Mutating a Minibinder Against a Croceibacterium PilZ Domain-Containing Protein

The target was a PilZ domain-containing protein from Croceibacterium.

Target sequence: MTLLVIRSNKRFAVRRSVTLRGGPPRRRGGLMIELSVEGCRISNADSNAYTVEQEVTVELDGGEKLPGFVRWAHDGFVGVRFASALRHVELANLLEVSRPPEYRVAVA

Starting binder sequence: SKEAERLLRIITERGYHIAKIGDFTVAFMYDEDTNRISAEMDNGKRVYDYNNLTKKEMLKKLEELLAEARAQ

Predicted complex (target, then binder):
Amino acid sequence: MTLLVIRSNKRFAVRRSVTLRGGPPRRRGGLMIELSVEGCRISNADSNAYTVEQEVTVELDGGEKLPGFVRWAHDGFVGVRFASALRHVELANLLEVSRPPEYRVAVA
Amino acid sequence: SKEAERLLRIITERGYHIAKIGDFTVAFMYDEDTNRISAEMDNGKRVYDYNNLTKKEMLKKLEELLAEARAQ
């Protein structure tokens, strides 16, 4: 069987601690591992605490707040679609601080 | 030009890039899976979004953007 690749916005690999607000009274931690203009993928999450279409806010440890909706949740992962797609500059700025330091290349 | 070639290399290798060109901050995105290149400048007021361009065509678009950004 040939797997067909569906065209989408590029997803960048990242590694950023986050808190998913909007679930049970306690905040839920996680690790953001993918980021695009339209959403993110969070690992190490209590995926059973979230339902599809639930309103959440992804809070990054630098203070950034990205409101969105749960797109799917299972097996310790939560997929979030942002309420508003990120502008290019917003995504690029998040990528500069969310990727491992050894991949940050000074460019003229 | 050499500048456009360097910019294209950075954009396609990283998938994104932020550059100051003239008085503008320009944010670039590139998706190798769909061969899509895009740029936003002037706080999102000018958006350029292209699919399936050849390398020469991408270089030409970058040259035009460099000239436009510096004419302001």

The structures and binding effects described here are a prediction model's plausible estimates, and none was measured.

The first mutant carried I10→A in the binder's first helix, and the modelled interface improved. I10 had rested against the target's V107, whereas alanine made no lasting contact. That hydrophobic contact was apparently dispensable, though its loss does not explain the gain. This mutant became the parent sequence, the basis for further mutation and comparison.

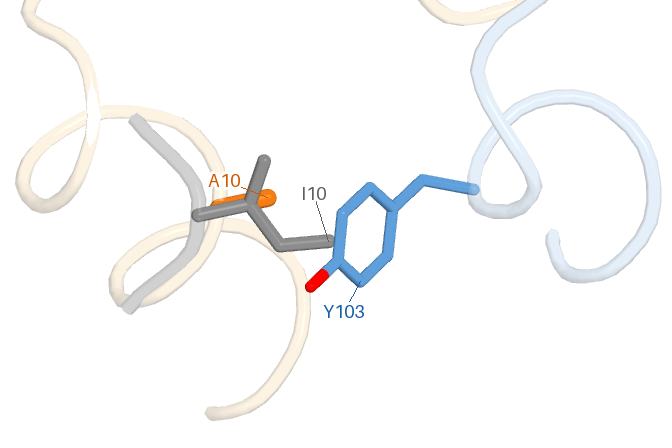
I10→A near the target's Y103, with the old side chain in gray, the new one in orange and target residues in blue. The close-ups each come from a single predicted structure, whose polar contacts are dashed; the text counts only contacts that most of the models share.

The loop mutation D42→E also gave a better predicted binder and was kept. Like the aspartate, the longer glutamate lay against the target's V89, but it added a backbone hydrogen bond to the target's R87. The binder shifted, and its D31 gained a hydrogen bond to the target's S8. Since the charge was unchanged, the benefit may have come from this new seating.

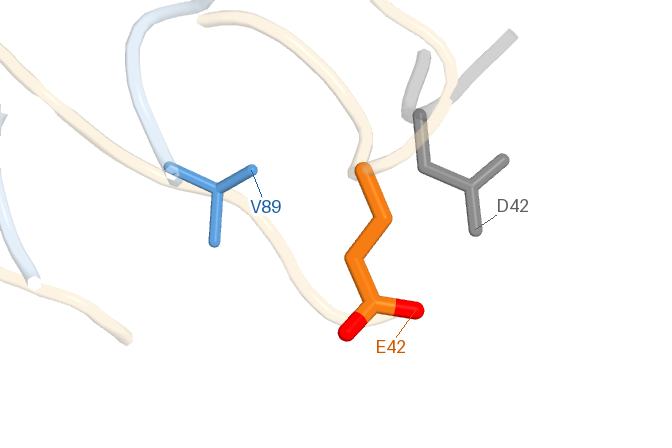
D42→E beside the target's V89.

A double mutant, with A19→L in the first strand and L53→K in a loop, was far less likely to bind, by the model. Neither original residue had held a steady contact with the target, yet the mutant could not be placed with confidence. An effect on the binder's own fold was possible, but neither mutation could be singled out. The pair was discarded.

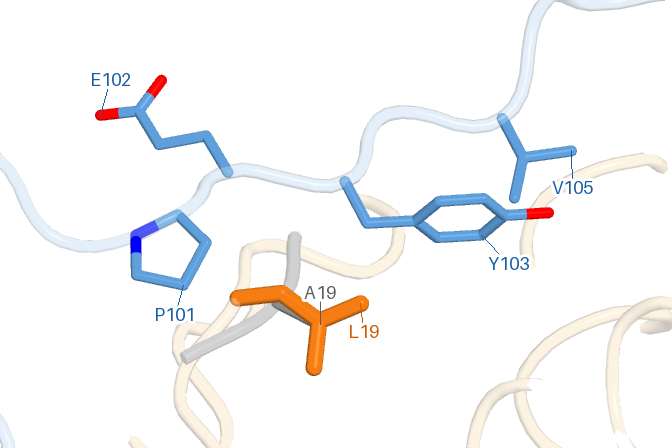
A19→L with the target's P101, E102, Y103 and V105.

With L66→H in the second helix, the modelled interface deteriorated sharply. L66 had made no persistent contact with the target, but the mutant had no reliable binding position. Leucines often pack helices against the rest of a fold, and polar histidine may have filled that role poorly. L66 stayed.

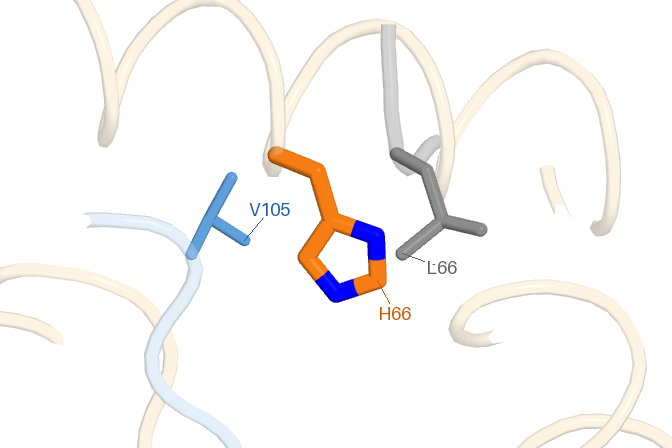
L66→H near the target's V105.

The mutant I18→Q, in the first strand, performed about as well in silico as the parent sequence. Glutamine kept the isoleucine's contact with the target's A92, and its amide formed a hydrogen bond to the target's N93. Meanwhile, the binder's Y16 stopped packing against the target's E96, and the bond from binder D31 to target S8 disappeared. Gains and losses may have cancelled, and the mutation was not kept.

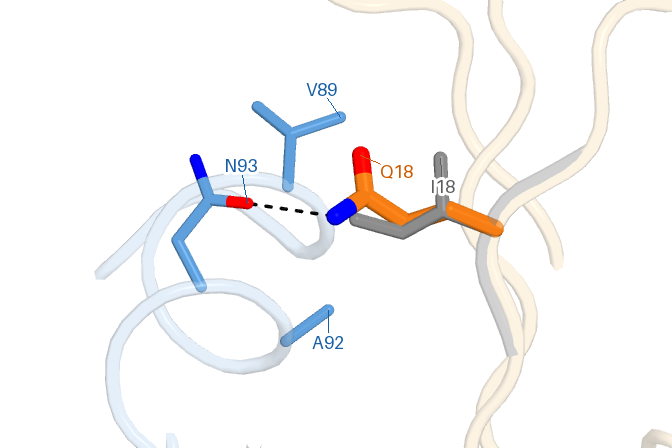
I18→Q with the target's V89, A92 and N93.

At the next position along the strand, A19→Y made a poorer predicted binder and was dropped. Neither alanine nor tyrosine engaged the target steadily, and the binder's D31 lost its hydrogen bond to the target's S8. The large ring brought no new contact, and any harm it did was presumably indirect.

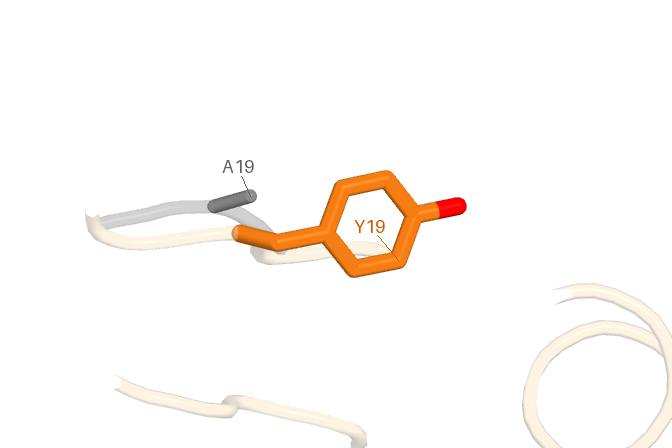
A19→Y, with no target residue close enough to be drawn.

S38→N, in the third strand, underperformed badly in silico. The serine had formed a hydrogen bond to the target's H88, whereas the mutant yielded no trustworthy complex. Asparagine can also form hydrogen bonds, but its larger amide may not have fitted where a short hydroxyl did. Serine was retained.

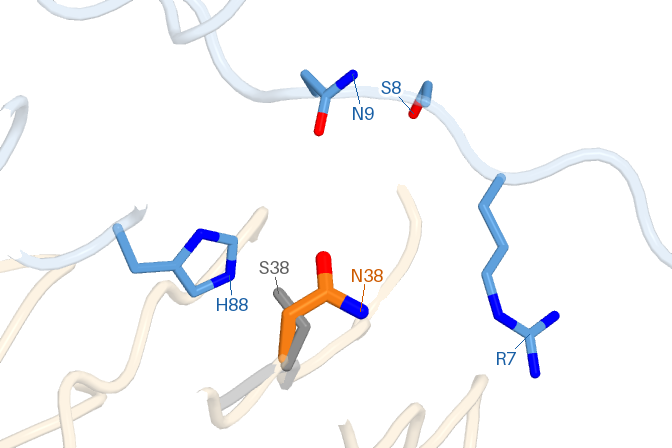
S38→N with the target's R7, S8, N9 and H88.

When Y16→K was made in the first strand, predicted binding fell steeply. The tyrosine had packed against the target's F12, A92, L95 and E96 and formed a hydrogen bond to that glutamate. With lysine, the model found no convincing placement. Although its charge might have suited the target's E96, a flexible lysine probably could not replace a flat ring on this largely hydrophobic patch. Y16 remained.

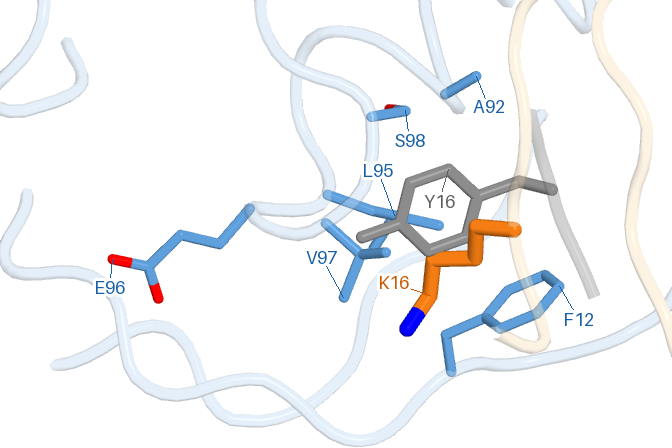
Y16→K with the target's F12, A92, L95 and E96.

The next mutant combined K20→R in the first strand with S38→N, and it was a much poorer predicted binder. K20 had lacked a steady target contact, while S38 had bonded to the target's H88, and the mutant's position was uncertain. Because S38→N alone had done similar damage, the result said little about arginine. The parent sequence stood.

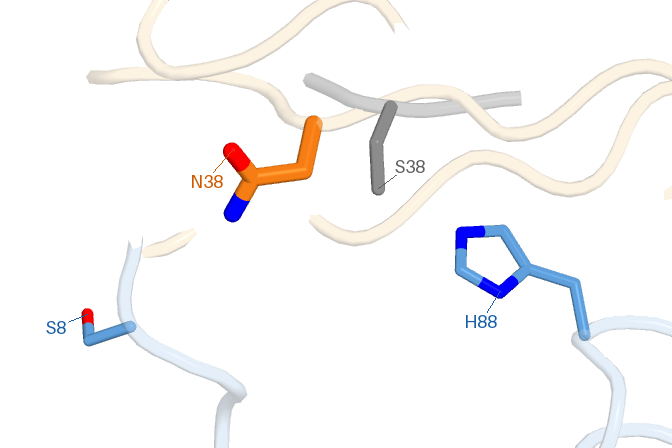
S38→N in the double mutant, with the target's S8 and H88.

Paired with the loop mutation G15→S, K20→R produced a mutant that outperformed the parent sequence in silico. Glycine had only grazed the target's F12, but serine packed against both F12 and K10 of the target. R20 just brushed the target's R104. The added packing from a small side chain was a plausible cause, though neither mutation was tested alone. Both were carried forward.

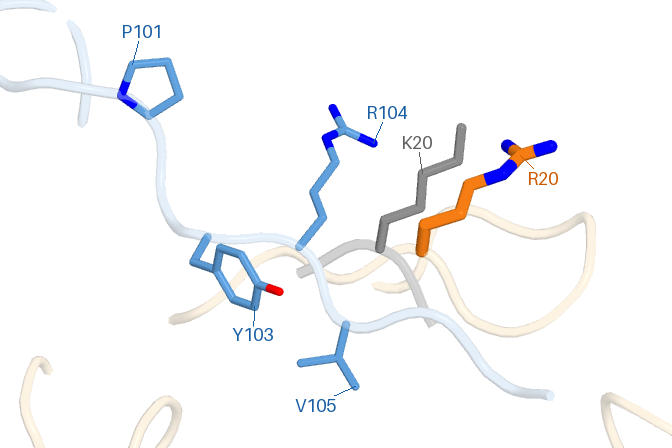
K20→R with the target's P101, Y103, R104 and V105.

Reversing a loop charge with E32→R left the design far less likely to bind, by the model. E32 had formed a salt bridge with the target's K10, and the mutant could not be confidently docked. Arginine would remove that attraction and set a positive charge near the lysine, which probably explained the decline. The glutamate was kept.

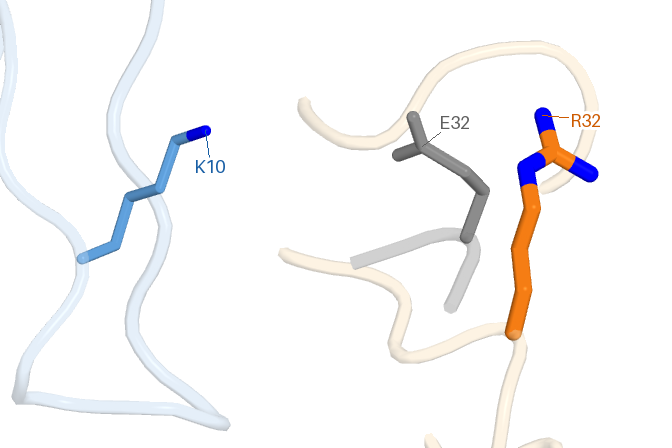
E32→R beside the target's K10.

S38→N was then made in the updated parent sequence, and the modelled interface deteriorated severely. Once more, a serine bonded to the target's H88 gave way to a complex the model could not settle. The mutations at binder positions 15 and 20 had not made asparagine tolerable, and it was rejected.

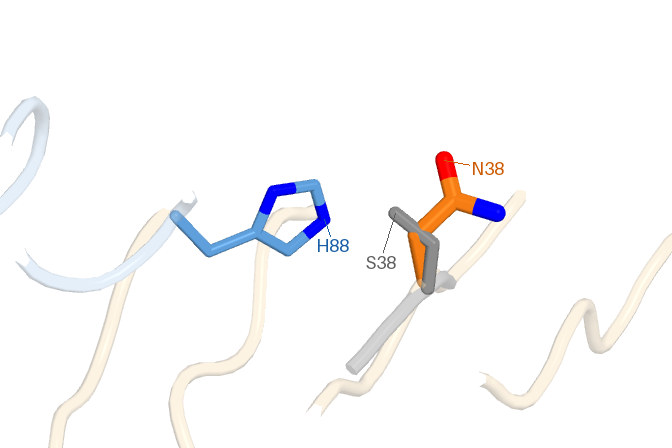
S38→N beside the target's H88.

A19→L together with M29→I, in the second strand, gave a better predicted binder and a new parent sequence. Position 19 still had no steady target contact. M29 had packed against the target's F12, H88, L91 and A92; the shorter, branched isoleucine gave up A92, kept the others and added the target's S8 and K10.

The binder shifted, so that its E40 formed a salt bridge with the target's R87 and its V47 met the target's L4. Hydrogen bonds were lost between binder R36 and the target's S8 backbone, and between the binder's E42 backbone and target R87. Repacking around I29 was a plausible cause of the gain, but was not isolated. Leucine 19 was tolerated here, casting suspicion on L53→K in the earlier pair.

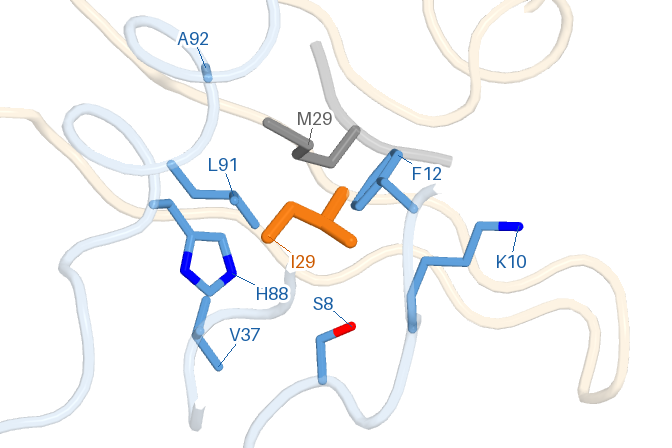
M29→I with the target's S8, K10, F12, H88, L91 and A92.

A mutant bearing A27→Q in the second strand and E32→M underperformed heavily in silico and was set aside. A27 had sat against the target's H88 and V89, and E32 had paired with the target's K10. No dependable complex emerged. Glutamine may have crowded a space suited to alanine, and neutral methionine could not form the salt bridge. Either might have been enough.

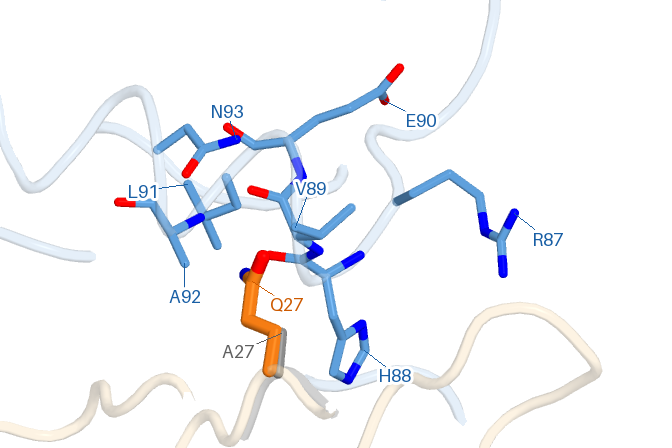
A27→Q with the target's H88, V89 and neighboring residues.

The conservative mutation I18→L made the design less likely to bind, by the model. Leucine touched the target's V89 as well as A92, but the binder moved and its V47 lost contact with the target's L4. The different branching may have bought local packing at the expense of the fit elsewhere. It was not adopted.

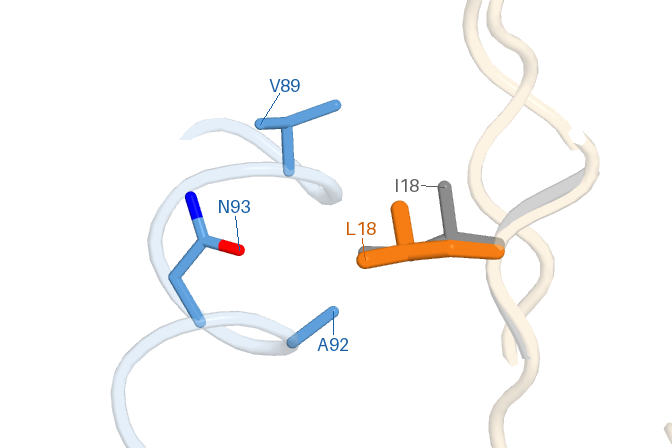
I18→L with the target's V89, A92 and N93.

Y30→I, in the second strand, resulted in a far poorer predicted binder. The tyrosine had made only glancing contact with the target's K10, too little to explain why the mutant lacked a credible placement. Its ring may instead have supported the binder's fold. Y30 was retained.

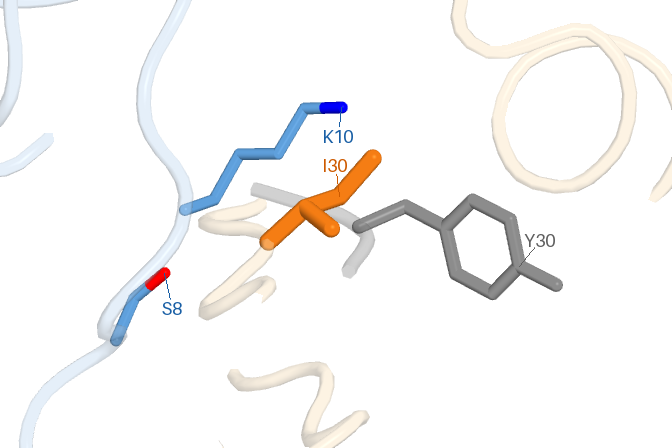
Y30→I with the target's S8 and K10.

Y16→K, repeated in the current parent sequence, again greatly underperformed in silico. Without the tyrosine's packing on the target's F12, A92, L95 and E96, and its hydrogen bond to E96, the model could not position the binder reliably. The intervening mutations did not compensate, and the tyrosine stayed.

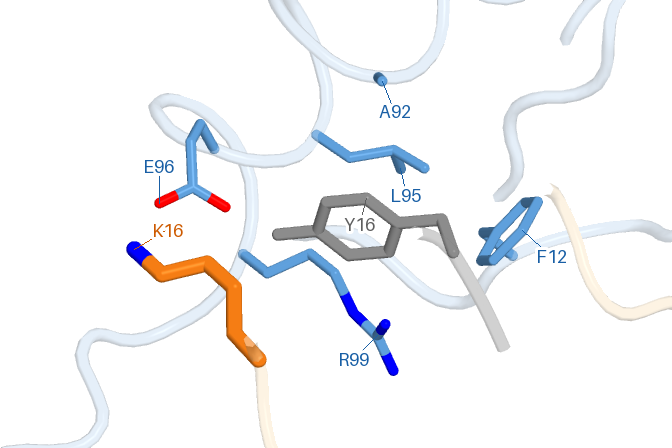
Y16→K with the target's F12, A92, L95, E96 and R99.

With I18→M, the modelled interface improved, and the mutation was kept. Methionine packed against the target's V89 where isoleucine had used A92, and the binder's E40 gained contact with the target's V5. Reaching V89 was not sufficient, since leucine had done so too. A flexible, unbranched side chain may have fitted without straining other contacts, which would also agree with the earlier tolerance of glutamine.

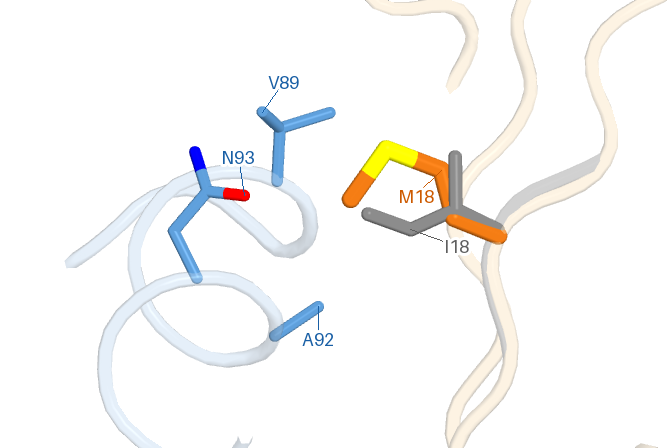
I18→M with the target's V89, A92 and N93.

This last mutant was the best design overall. It carried I10→A, G15→S, I18→M, A19→L, K20→R, M29→I and D42→E, and it far outperformed the starting binder in silico, with a confidently modelled interface.

Final binder sequence: SKEAERLLRAITERSYHMLRIGDFTVAFIYDEDTNRISAEMENGKRVYDYNNLTKKEMLKKLEELLAEARAQ

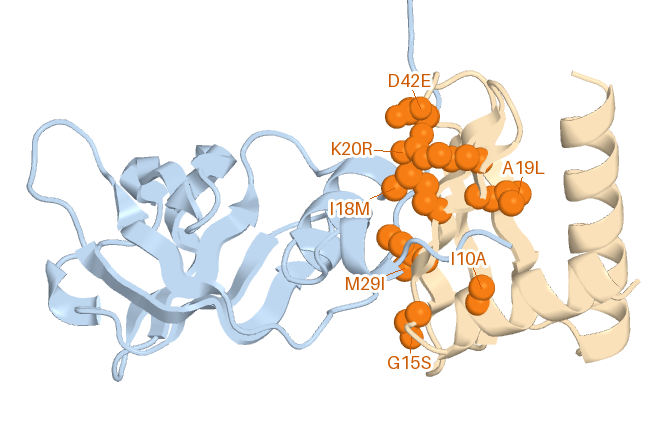
The final complex, with the target in pale blue, the binder in pale orange and the side chains that differ from the start as orange spheres.

For this target, the predictions favored a binder whose strands covered the target's helix from H88 to E96 and the loop from L4 to F12. On the binder, they favored tyrosine at 16 for packing and hydrogen bonding, flexible methionine at 18, and a small serine at 38 to bond with the target's H88. Small residues at 15 and 27 and hydrophobic isoleucine at 29 belonged to the preferred arrangement, although those positions were changed only in double mutants.

Around this center, the predictions favored acidic binder residues facing the target's basic ones, E32 with K10 and E40 with R87, and glutamate over aspartate at 42. The final model also paired binder R14 with target E96, despite the like charge of the target's R99 nearby, and placed binder V47 against the target's L4, V5 and I6, though neither binder position was varied.

The predictions argued against lysine at binder position 16, leucine at 18, tyrosine at 19, arginine at 32 and asparagine at 38. They also favored leaving the binder's Y30 and L66 in place, even though these residues made little or no contact with the target.